Mutations in a minibinder against a tardigrade ANP32A-like protein

Target, acidic leucine-rich nuclear phosphoprotein 32 family member A-like isoform X1 from Paramacrobiotus metropolitanus: MCSIQQAFSCVLFCYKNNHIFSESEMSAVSRSVMEAAFRNLFGKLSASTPEMVFDGKRVPPAVLPLFVKFQGLEKLSLIDCDLWSLEGLPRLPCLRILMLGDNHIDDLSILPQSCPNLEKLSIVGNKIGLRDELEPLTLLPKLRALDVEGNELCEIRGHDRWLADKFPNVTRFLITAYDVDSEDEESDEDISWFLSGEAMGDSDEDGYNGDDDDSHTDARVPEVITLD

Starting binder, 87 residues: KTVRERIDEALASDDDDAIEEVFKELDPNGLAAISEEQFVDAIKELRKDRREIGEDDPEGQRRYRGFKNLVLFFMEQARAANEAAAQ

This is the structural model for those sequences.
Amino acid sequence: MCSIQQAFSCVLFCYKNNHIFSESEMSAVSRSVMEAAFRNLFGKLSASTPEMVFDGKRVPPAVLPLFVKFQGLEKLSLIDCDLWSLEGLPRLPCLRILMLGDNHIDDLSILPQSCPNLEKLSIVGNKIGLRDELEPLTLLPKLRALDVEGNELCEIRGHDRWLADKFPNVTRFLITAYDVDSEDEESDEDISWFLSGEAMGDSDEDGYNGDDDDSHTDARVPEVITLD
Amino acid sequence: KTVRERIDEALASDDDDAIEEVFKELDPNGLAAISEEQFVDAIKELRKDRREIGEDDPEGQRRYRGFKNLVLFFMEQARAANEAAAQ
Repeated sequence: MCSIQQAFSCVLFCYKNNHIFSESEMSAVSRSVMEAAFRNLFGKLSASTPEMVFDGKRVPPAVLPLFVKFQGLEKLSLIDCDLWSLEGLPRLPCLRILMLGDNHIDDLSILPQSCPNLEKLSIVGNKIGLRDELEPLTLLPKLRALDVEGNELCEIRGHDRWLADKFPNVTRFLITAYDVDSEDEESDEDISWFLSGEAMGDSDEDGYNGDDDDSHTDARVPEVITLD
Repeated sequence: KTVRERIDEALASDDDDAIEEVFKELDPNGLAAISEEQFVDAIKELRKDRREIGEDDPEGQRRYRGFKNLVLFFMEQARAANEAAAQ
């Protein structure tokens, strides 16, 4: 709270005096302010919050352990968050849907212990280059939808067949369009008007900050669409 | 209408009083994590750089965008908090 204003004052001072500070010093101060901003936000959010979306917001590494407060979290979207590692991601026993698209992640080894009940994972557009890097996902007993498009491993000969063989415990698991479409079949047409949410008038921060004190911050997609 | 649009308008203006109006519009209930004074100071510095940083200064452009995005983050959270409080 007071620490946020002090941290912002430091970043503003560094910005005003950029000729004195190295790029490394500026980056460290900016990261510190983002960490403080997330700590402040997480302090206001209900521990029972079922869904969080931070798409397009830079998420410093020190923020990942802070998710431990949200033991009821069922959906977490961190698309385009400048993530290079999932190190520190805590145990989230209720998490079913994890969207990590458009980051720089190359190590998924923490996911079985952090997200044991995960059902859907998107790692579209990350840095997964080797088949061994998907091995941790075989330890997720409830995983039924996986989107790995846009990773270098997709270019390995026999990728589609290999991926299907690797997840034999998913009776309806189609690494291709069908597994992805199972969610789409349910809501494809409903989603199209969300994508025109600008026409919904300012609904891009539909962020309901929790059900008032007792449950969760957002029943809808809060400000995720406002990035850039 | 969006926070980005309102901040971009403040950055393009020469009117210092308009900066306070944007902050009060985005944070009518005083829920922002940064103060109005900090917001005003930040916008004034961004205005200066917006006019001075050319296309041939990529480091300056990255610094400008990074700081602008930080300000946007705080004000987006402020508006979301105020809208939640109005419900």

All structures and outcomes here are computed predictions, and none has been measured. The site is a largely helical surface where target Ile4, Phe8, Val11, Leu12 and Tyr15 form a hydrophobic patch with Val33, Met34, Ala37, Phe38 and Leu41. Target Lys16, Glu23 and Lys57 add charge around it. The binder meets this surface with helices 3 and 4 and the loop before helix 3. Each trial mutates the current lead, initially the starting binder, and is compared with it.

Trial 1. Arg4Phe replaces a helix 1 residue with no stable target contact. The variant is predicted to bind about as well as the current lead and is not kept. The pose shifts and Phe4 rests against target Asp214 and His216, in an acidic tail that probably offers an aromatic ring little.

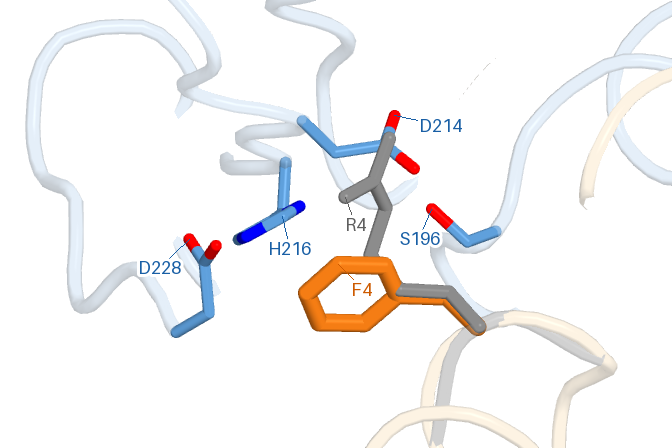
Arg4Phe with target Asp214 and His216, showing the old side chain in gray, the new in orange and target residues in blue. Only one of the repeated predictions is pictured each time, with dashes for its possible hydrogen bonds; the text goes by what most predictions agree on, which may be fewer bonds.

Trial 2. Leu31Asn/Phe73Glu/Ala80Ile alters the loop and helix 4. Leu31 grazes target Lys44, Phe73 lies against target Met34, Ala37, Phe38 and Lys57, and Ala80 has no regular partner. Predicted binding improves, and the variant becomes the current lead. In a shifted pose, Asn31 makes no lasting contact, Glu73 keeps target Met34 and hydrogen-bonds to target Ser30, and Ile80 reaches target Phe38 and Leu41. Moving hydrophobic bulk along the helix may suit the patch, though no mutation is isolated.

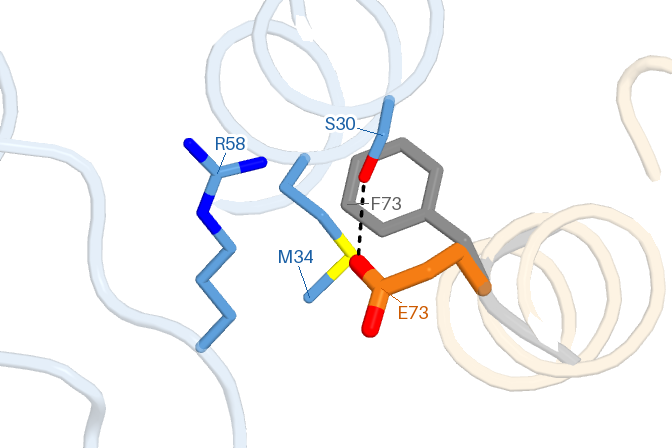
Phe73Glu with target Ser30, Met34 and Arg58.

Trial 3. Glu76Lys/Ala85Ile changes helix 4, where Glu76 touches target Met34 and Ala85 has no stable contact. The prediction flags an affinity loss, and the pair is dropped. As the binder shifts, Ile85 meets target Lys44, but Lys76 finds no partner and Ile80 leaves target Leu41. A positive charge near target Lys57 may be unfavorable.

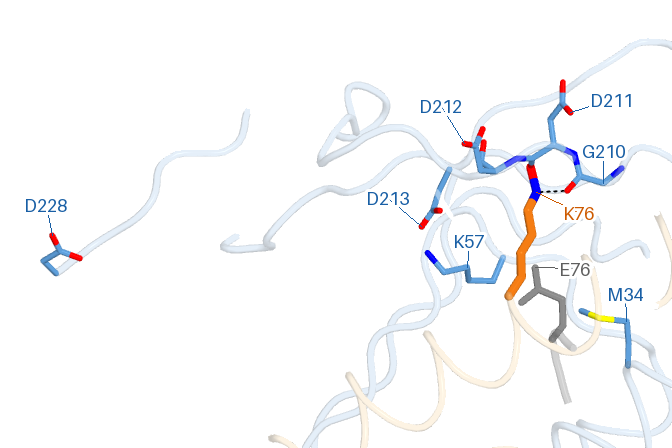
Glu76Lys with target Met34, Lys57 and Asp211 to Asp213.

Trial 4. Arg62Thr/Phe74Lys also changes helix 4. Arg62 only brushes target Glu23, whereas Phe74 sits among target Ile4, Phe8, Val29 and Val33. The pair is modelled as strongly affinity-reducing and is discarded. No reliable pose emerges, plausibly because a charged lysine replaces a ring within the hydrophobic patch.

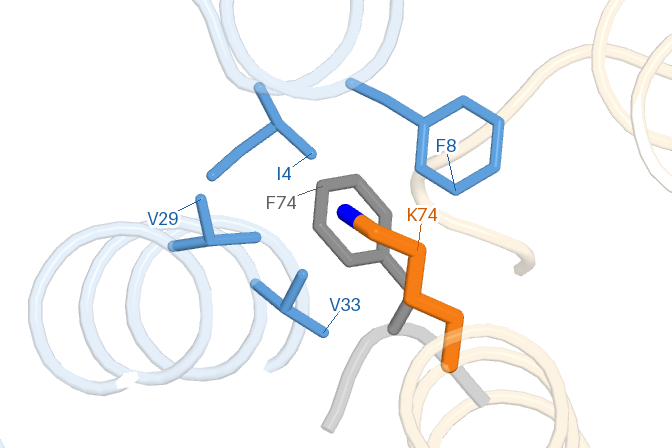
Phe74Lys with target Ile4, Phe8, Val29 and Val33.

Trial 5. Ile34Trp/Ala85Trp enlarges loop residue Ile34, which touches target Phe8, and the unengaged Ala85. The pair is expected to impair binding, so the current lead stands. Trp34 keeps target Phe8 and Trp85 reaches target Phe54, but the binder moves, parting Val71 from target Phe8 and Ile80 from target Leu41. The added bulk may unseat helix 4.

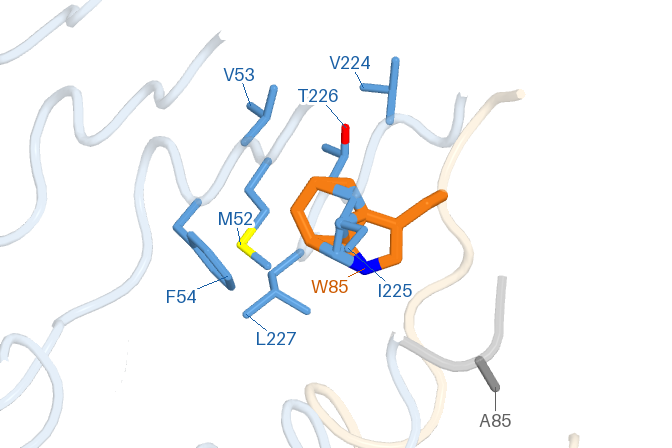
Ala85Trp with target Met52, Val53, Phe54 and Val224 to Leu227.

Trial 6. Val71Arg replaces a small helix 4 side chain lying against target Phe8. In short, predicted binding is far worse, and valine stays. The variant cannot be placed with confidence, which suggests that a long, charged side chain does not fit beside this ring.

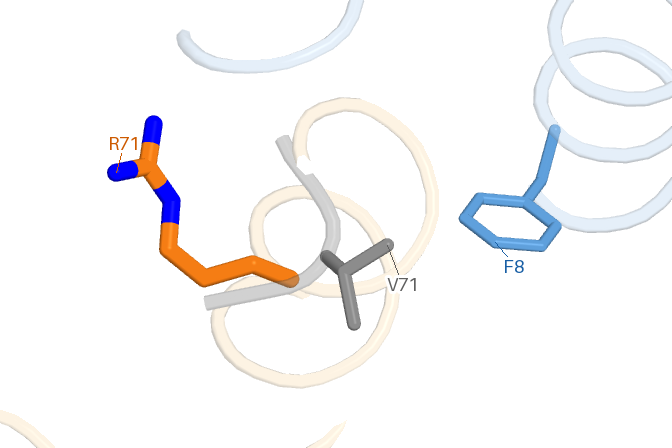
Val71Arg, overlaid on the earlier pose, with target Phe8.

Trial 7. Glu45Gln neutralizes a helix 3 residue resting on target Tyr15 and Lys16. The variant is predicted to bind better than the current lead and replaces it. Gln45 keeps both partners, while a shift brings Leu70 onto target Val33 and Ile80 onto target Phe54. The local contacts do not explain the gain, although shedding negative charge may help against an acidic target.

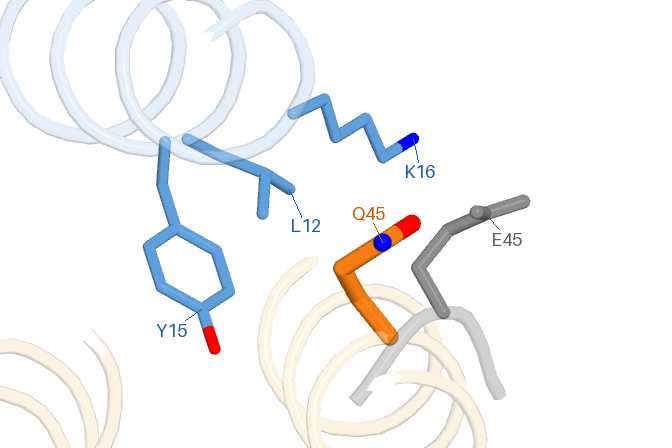
Glu45Gln with target Leu12, Tyr15 and Lys16.

Trial 8. Asp49Gln/Gln77Leu spans helices 3 and 4. Asp49 packs against and hydrogen-bonds to target Tyr15, and Gln77 touches target Ala37 and Leu41. Computed binding deteriorates, and the pair is not kept. Leu77 adds target Phe38, but Gln49 holds only the backbone of target Tyr15, and Phe67 and Val71 lose target Phe8. Poorer packing around these target rings may outweigh the new contacts.

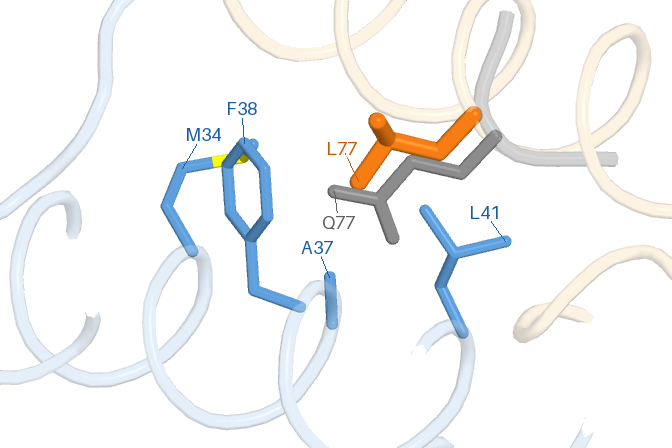
Gln77Leu with target Met34, Ala37, Phe38 and Leu41.

Trial 9. Arg63Ala/Glu76Ala/Gln77Phe lies in helix 4. Arg63 touches target Asn18, Glu76 forms a salt bridge with target Lys57, and Gln77 meets target Ala37 and Leu41. The prediction flags a large affinity loss, and the set is dropped. In a shifted pose, Ala63 meets target Tyr15 and His19 and Phe77 adds target Met34 and Phe38, while Ala76 scarcely reaches target Lys57. The missing salt bridge or the bulkier ring could be responsible.

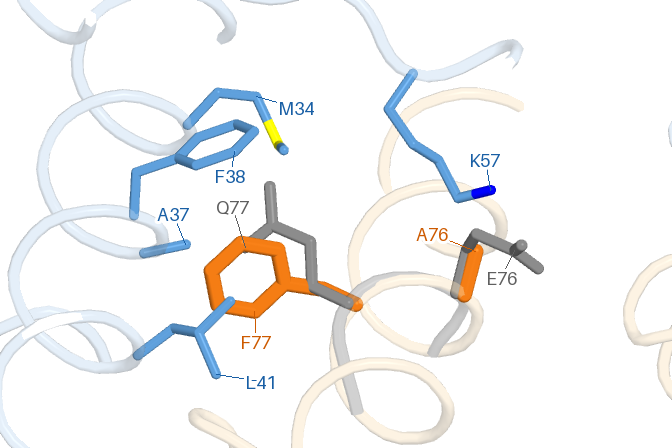
Gln77Phe/Glu76Ala with target Met34, Ala37, Phe38, Leu41 and Lys57.

Trial 10. Ala42Lys/Ile80Met/Ala81Gln spans helices 3 and 4. Ala42 sits against target Phe8, Ile80 contacts target Leu41, Phe54 and Lys57, and Ala81 skims target Leu41 and Lys44. The set is modelled as strongly affinity-reducing and is rejected. No dependable pose remains. Lysine crowding target Phe8 is a plausible cause, but it is not tested alone.

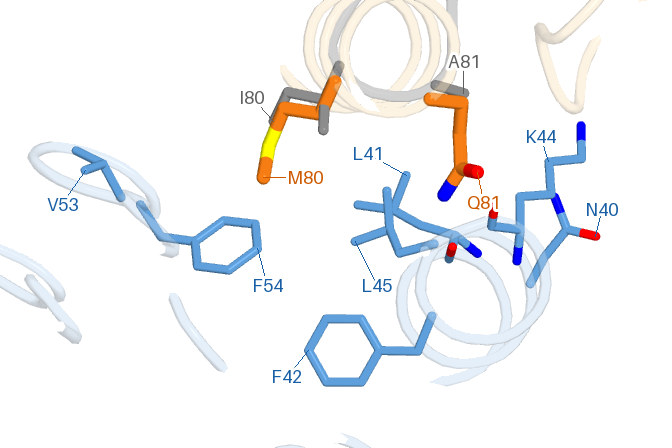
Ile80Met/Ala81Gln, overlaid on the earlier pose, with target Leu41, Lys44 and Phe54.

Trial 11. Asp49Gln/Phe74Leu changes the hydrogen-bond partner of target Tyr15 and the ring now covering target Ile4, Phe8, Val33, Met34 and Ala37. The pair is expected to impair binding severely and is dropped. The binder's placement becomes uncertain. Leucine may be too small to replace the ring, although Asp49Gln, also present in trial 8, may contribute.

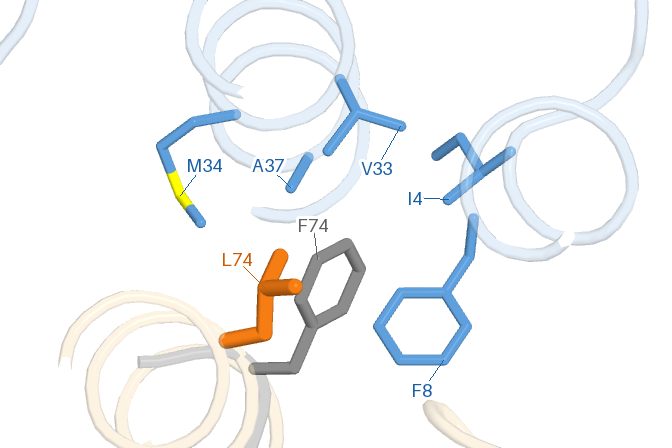
Phe74Leu, overlaid on the earlier pose, with target Ile4, Phe8, Val33, Met34 and Ala37.

Trial 12. Ala33Ser/Gln45Trp/Arg63His alters the loop contact with target Ile4, the helix 3 contact with target Tyr15 and Lys16, and the helix 4 contact with target Asn18. The prediction, in brief, is much weaker binding, and the current lead stands. Without a trustworthy pose, contacts cannot show which mutation is responsible.

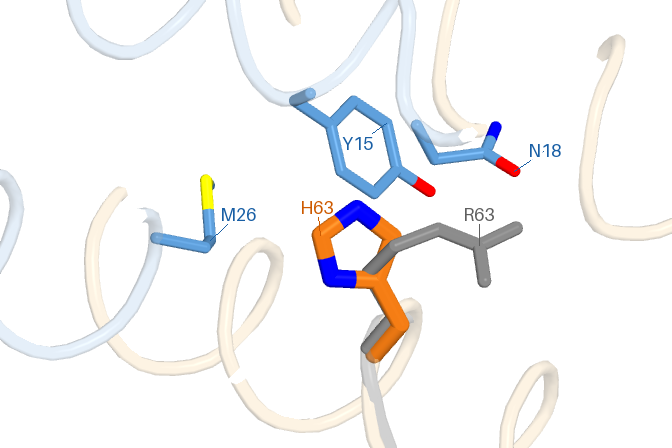
Arg63His, overlaid on the earlier pose, with target Tyr15, Asn18 and Met26.

Trial 13. Gly66Phe/Ala84Gln enlarges two helix 4 residues. Gly66 has no stable contact, and Ala84 lightly touches target Leu45. The variant is predicted to bind less well than the current lead and is not kept. Phe66 meets target Met26 and Ser30, and Gln84 rests on target Leu45. The pose shifts and Phe74 loses target Met34, suggesting that the new ring displaces the helix.

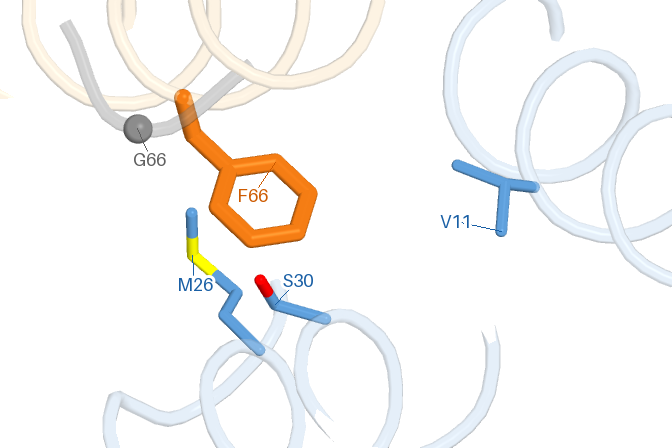
Gly66Phe with target Val11, Met26 and Ser30.

Trial 14. Glu25Ala removes a helix 2 charge that lies away from the target. Predicted binding holds steady, and the current lead is retained. Ala25 also has no partner, which probably explains the neutral result, although Ile80 slips off target Phe54.

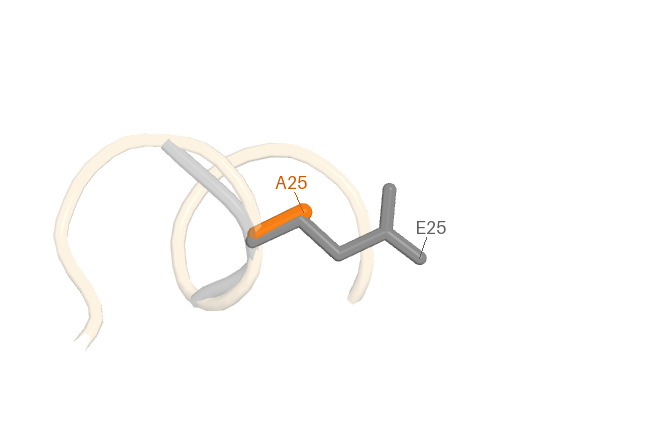
Glu25Ala, with no target residue near enough to draw.

Trial 15. Ile34Trp/Phe67Trp enlarges two neighbors of target Phe8. Phe67, in helix 4, also contacts target Val11, Leu12 and Tyr15. The prediction flags a large affinity loss, and the pair is discarded. No convincing pose is found. The larger rings may overfill this region, and Ile34Trp also figures in the loss in trial 5.

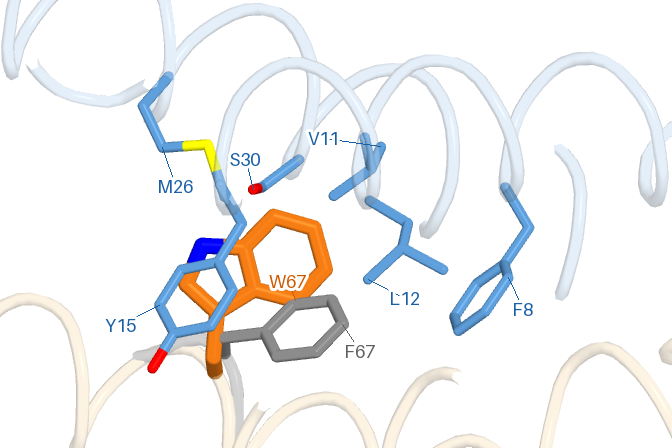
Phe67Trp, overlaid on the earlier pose, with target Phe8, Val11, Leu12 and Tyr15.

Trial 16. Arg62Ser/Tyr64Met/Phe67Ile replaces the same phenylalanine along with Arg62, now salt-bridged to target Glu23, and Tyr64, which grazes target Tyr15. The set is modelled as strongly affinity-reducing and is dropped. The pose is again unresolved. Together with trial 15, this suggests that position 67 needs the shape of phenylalanine, though the salt bridge may matter too.

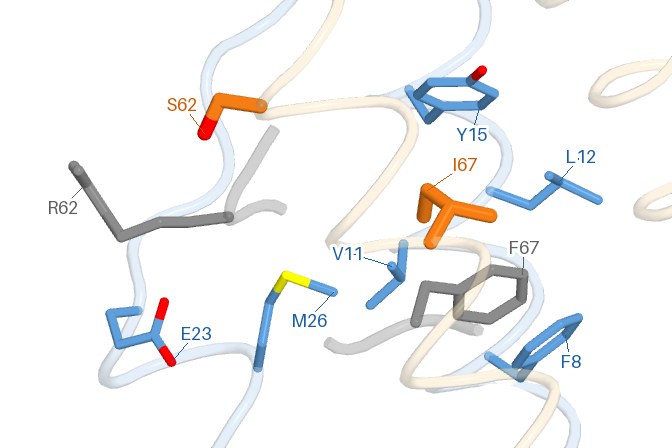
Phe67Ile/Arg62Ser with target Phe8, Val11, Leu12, Tyr15 and Glu23.

Trial 17. Gln77Leu/Ala84Gln changes helix 4 where Gln77 touches target Ala37 and Leu41 and Ala84 just reaches target Leu45. The pair is expected to improve binding, and the variant becomes the current lead. Leu77 adds target Phe38 and Lys57, while Gln84 lies on target Leu45 and hydrogen-bonds to target Thr49 and the backbone of target Glu51. Leucine plausibly suits the nonpolar surface and glutamine its polar border. Each appears earlier in a losing pair, which casts suspicion on those earlier partners.

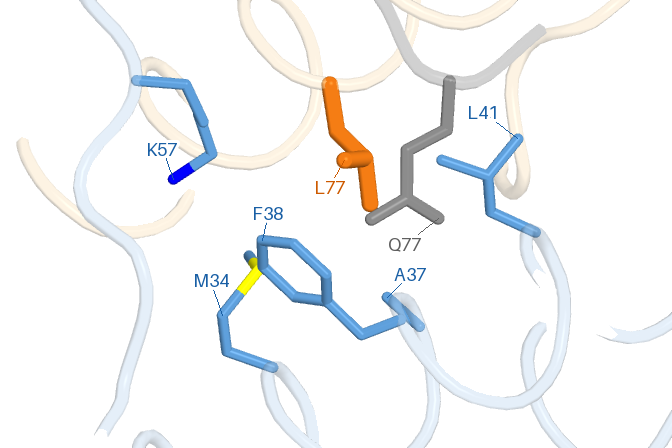
Gln77Leu with target Ala37, Phe38, Leu41 and Lys57.

Trial 18. Gly66Phe, now alone, replaces a glycine that still has no stable contact. In short, predicted binding is far worse, and glycine stays. Phe66 contacts target Phe21, Met26 and Val29, but Leu70 loses target Ser30, Leu77 loses target Leu41, and Arg79 loses its hydrogen bond to the backbone of target Asp55. As in trial 13, bulk here appears to cost contacts farther along helix 4.

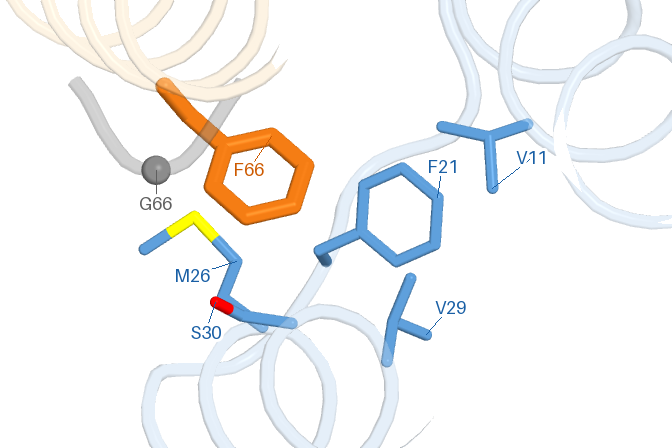
Gly66Phe with target Phe21, Met26, Val29 and Ser30.

The best design comes from trial 17 and carries Leu31Asn/Glu45Gln/Phe73Glu/Gln77Leu/Ala80Ile/Ala84Gln. It is predicted to bind far better than the starting binder, with a confidently modelled interface.

Final binder: KTVRERIDEALASDDDDAIEEVFKELDPNGNAAISEEQFVDAIKQLRKDRREIGEDDPEGQRRYRGFKNLVLEFMELARIANEQAAQ

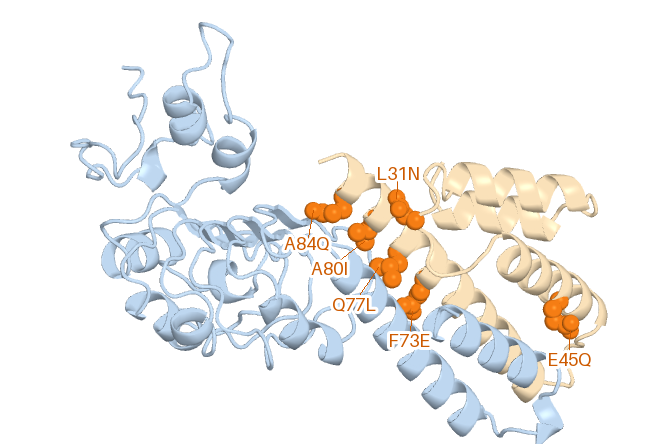
The final complex, with the target in pale blue, the binder in pale orange and side chains that differ from the start as orange spheres.

The predictions favor a closely fitted hydrophobic core. Binder Phe67 and Phe74 cover the patch around target Phe8, supported by Ile34, Leu70 and small nonpolar residues at 42 and 71. Leu77 and Ile80 extend this surface toward target Phe38, Leu41 and Phe54. Polar side chains are favored at the border: Gln38 by target Gln5 and Ser9, Gln45 and Asp49 by target Tyr15, Arg62 by target Glu23, Glu73 by target Lys57 and Arg58, and Gln84 by target Thr49 and Glu51. Of the retained mutations, only Glu45Gln is tested alone.

The predictions most clearly disfavor arginine at binder position 71 and phenylalanine in place of Gly66. Combined mutations also argue against lysine at 42, 74 or 76, tryptophan at 34, and resizing either core phenylalanine. Large aromatic additions often gain contacts without improving predicted binding, so the favored changes are those that match the local polarity and leave the core seated.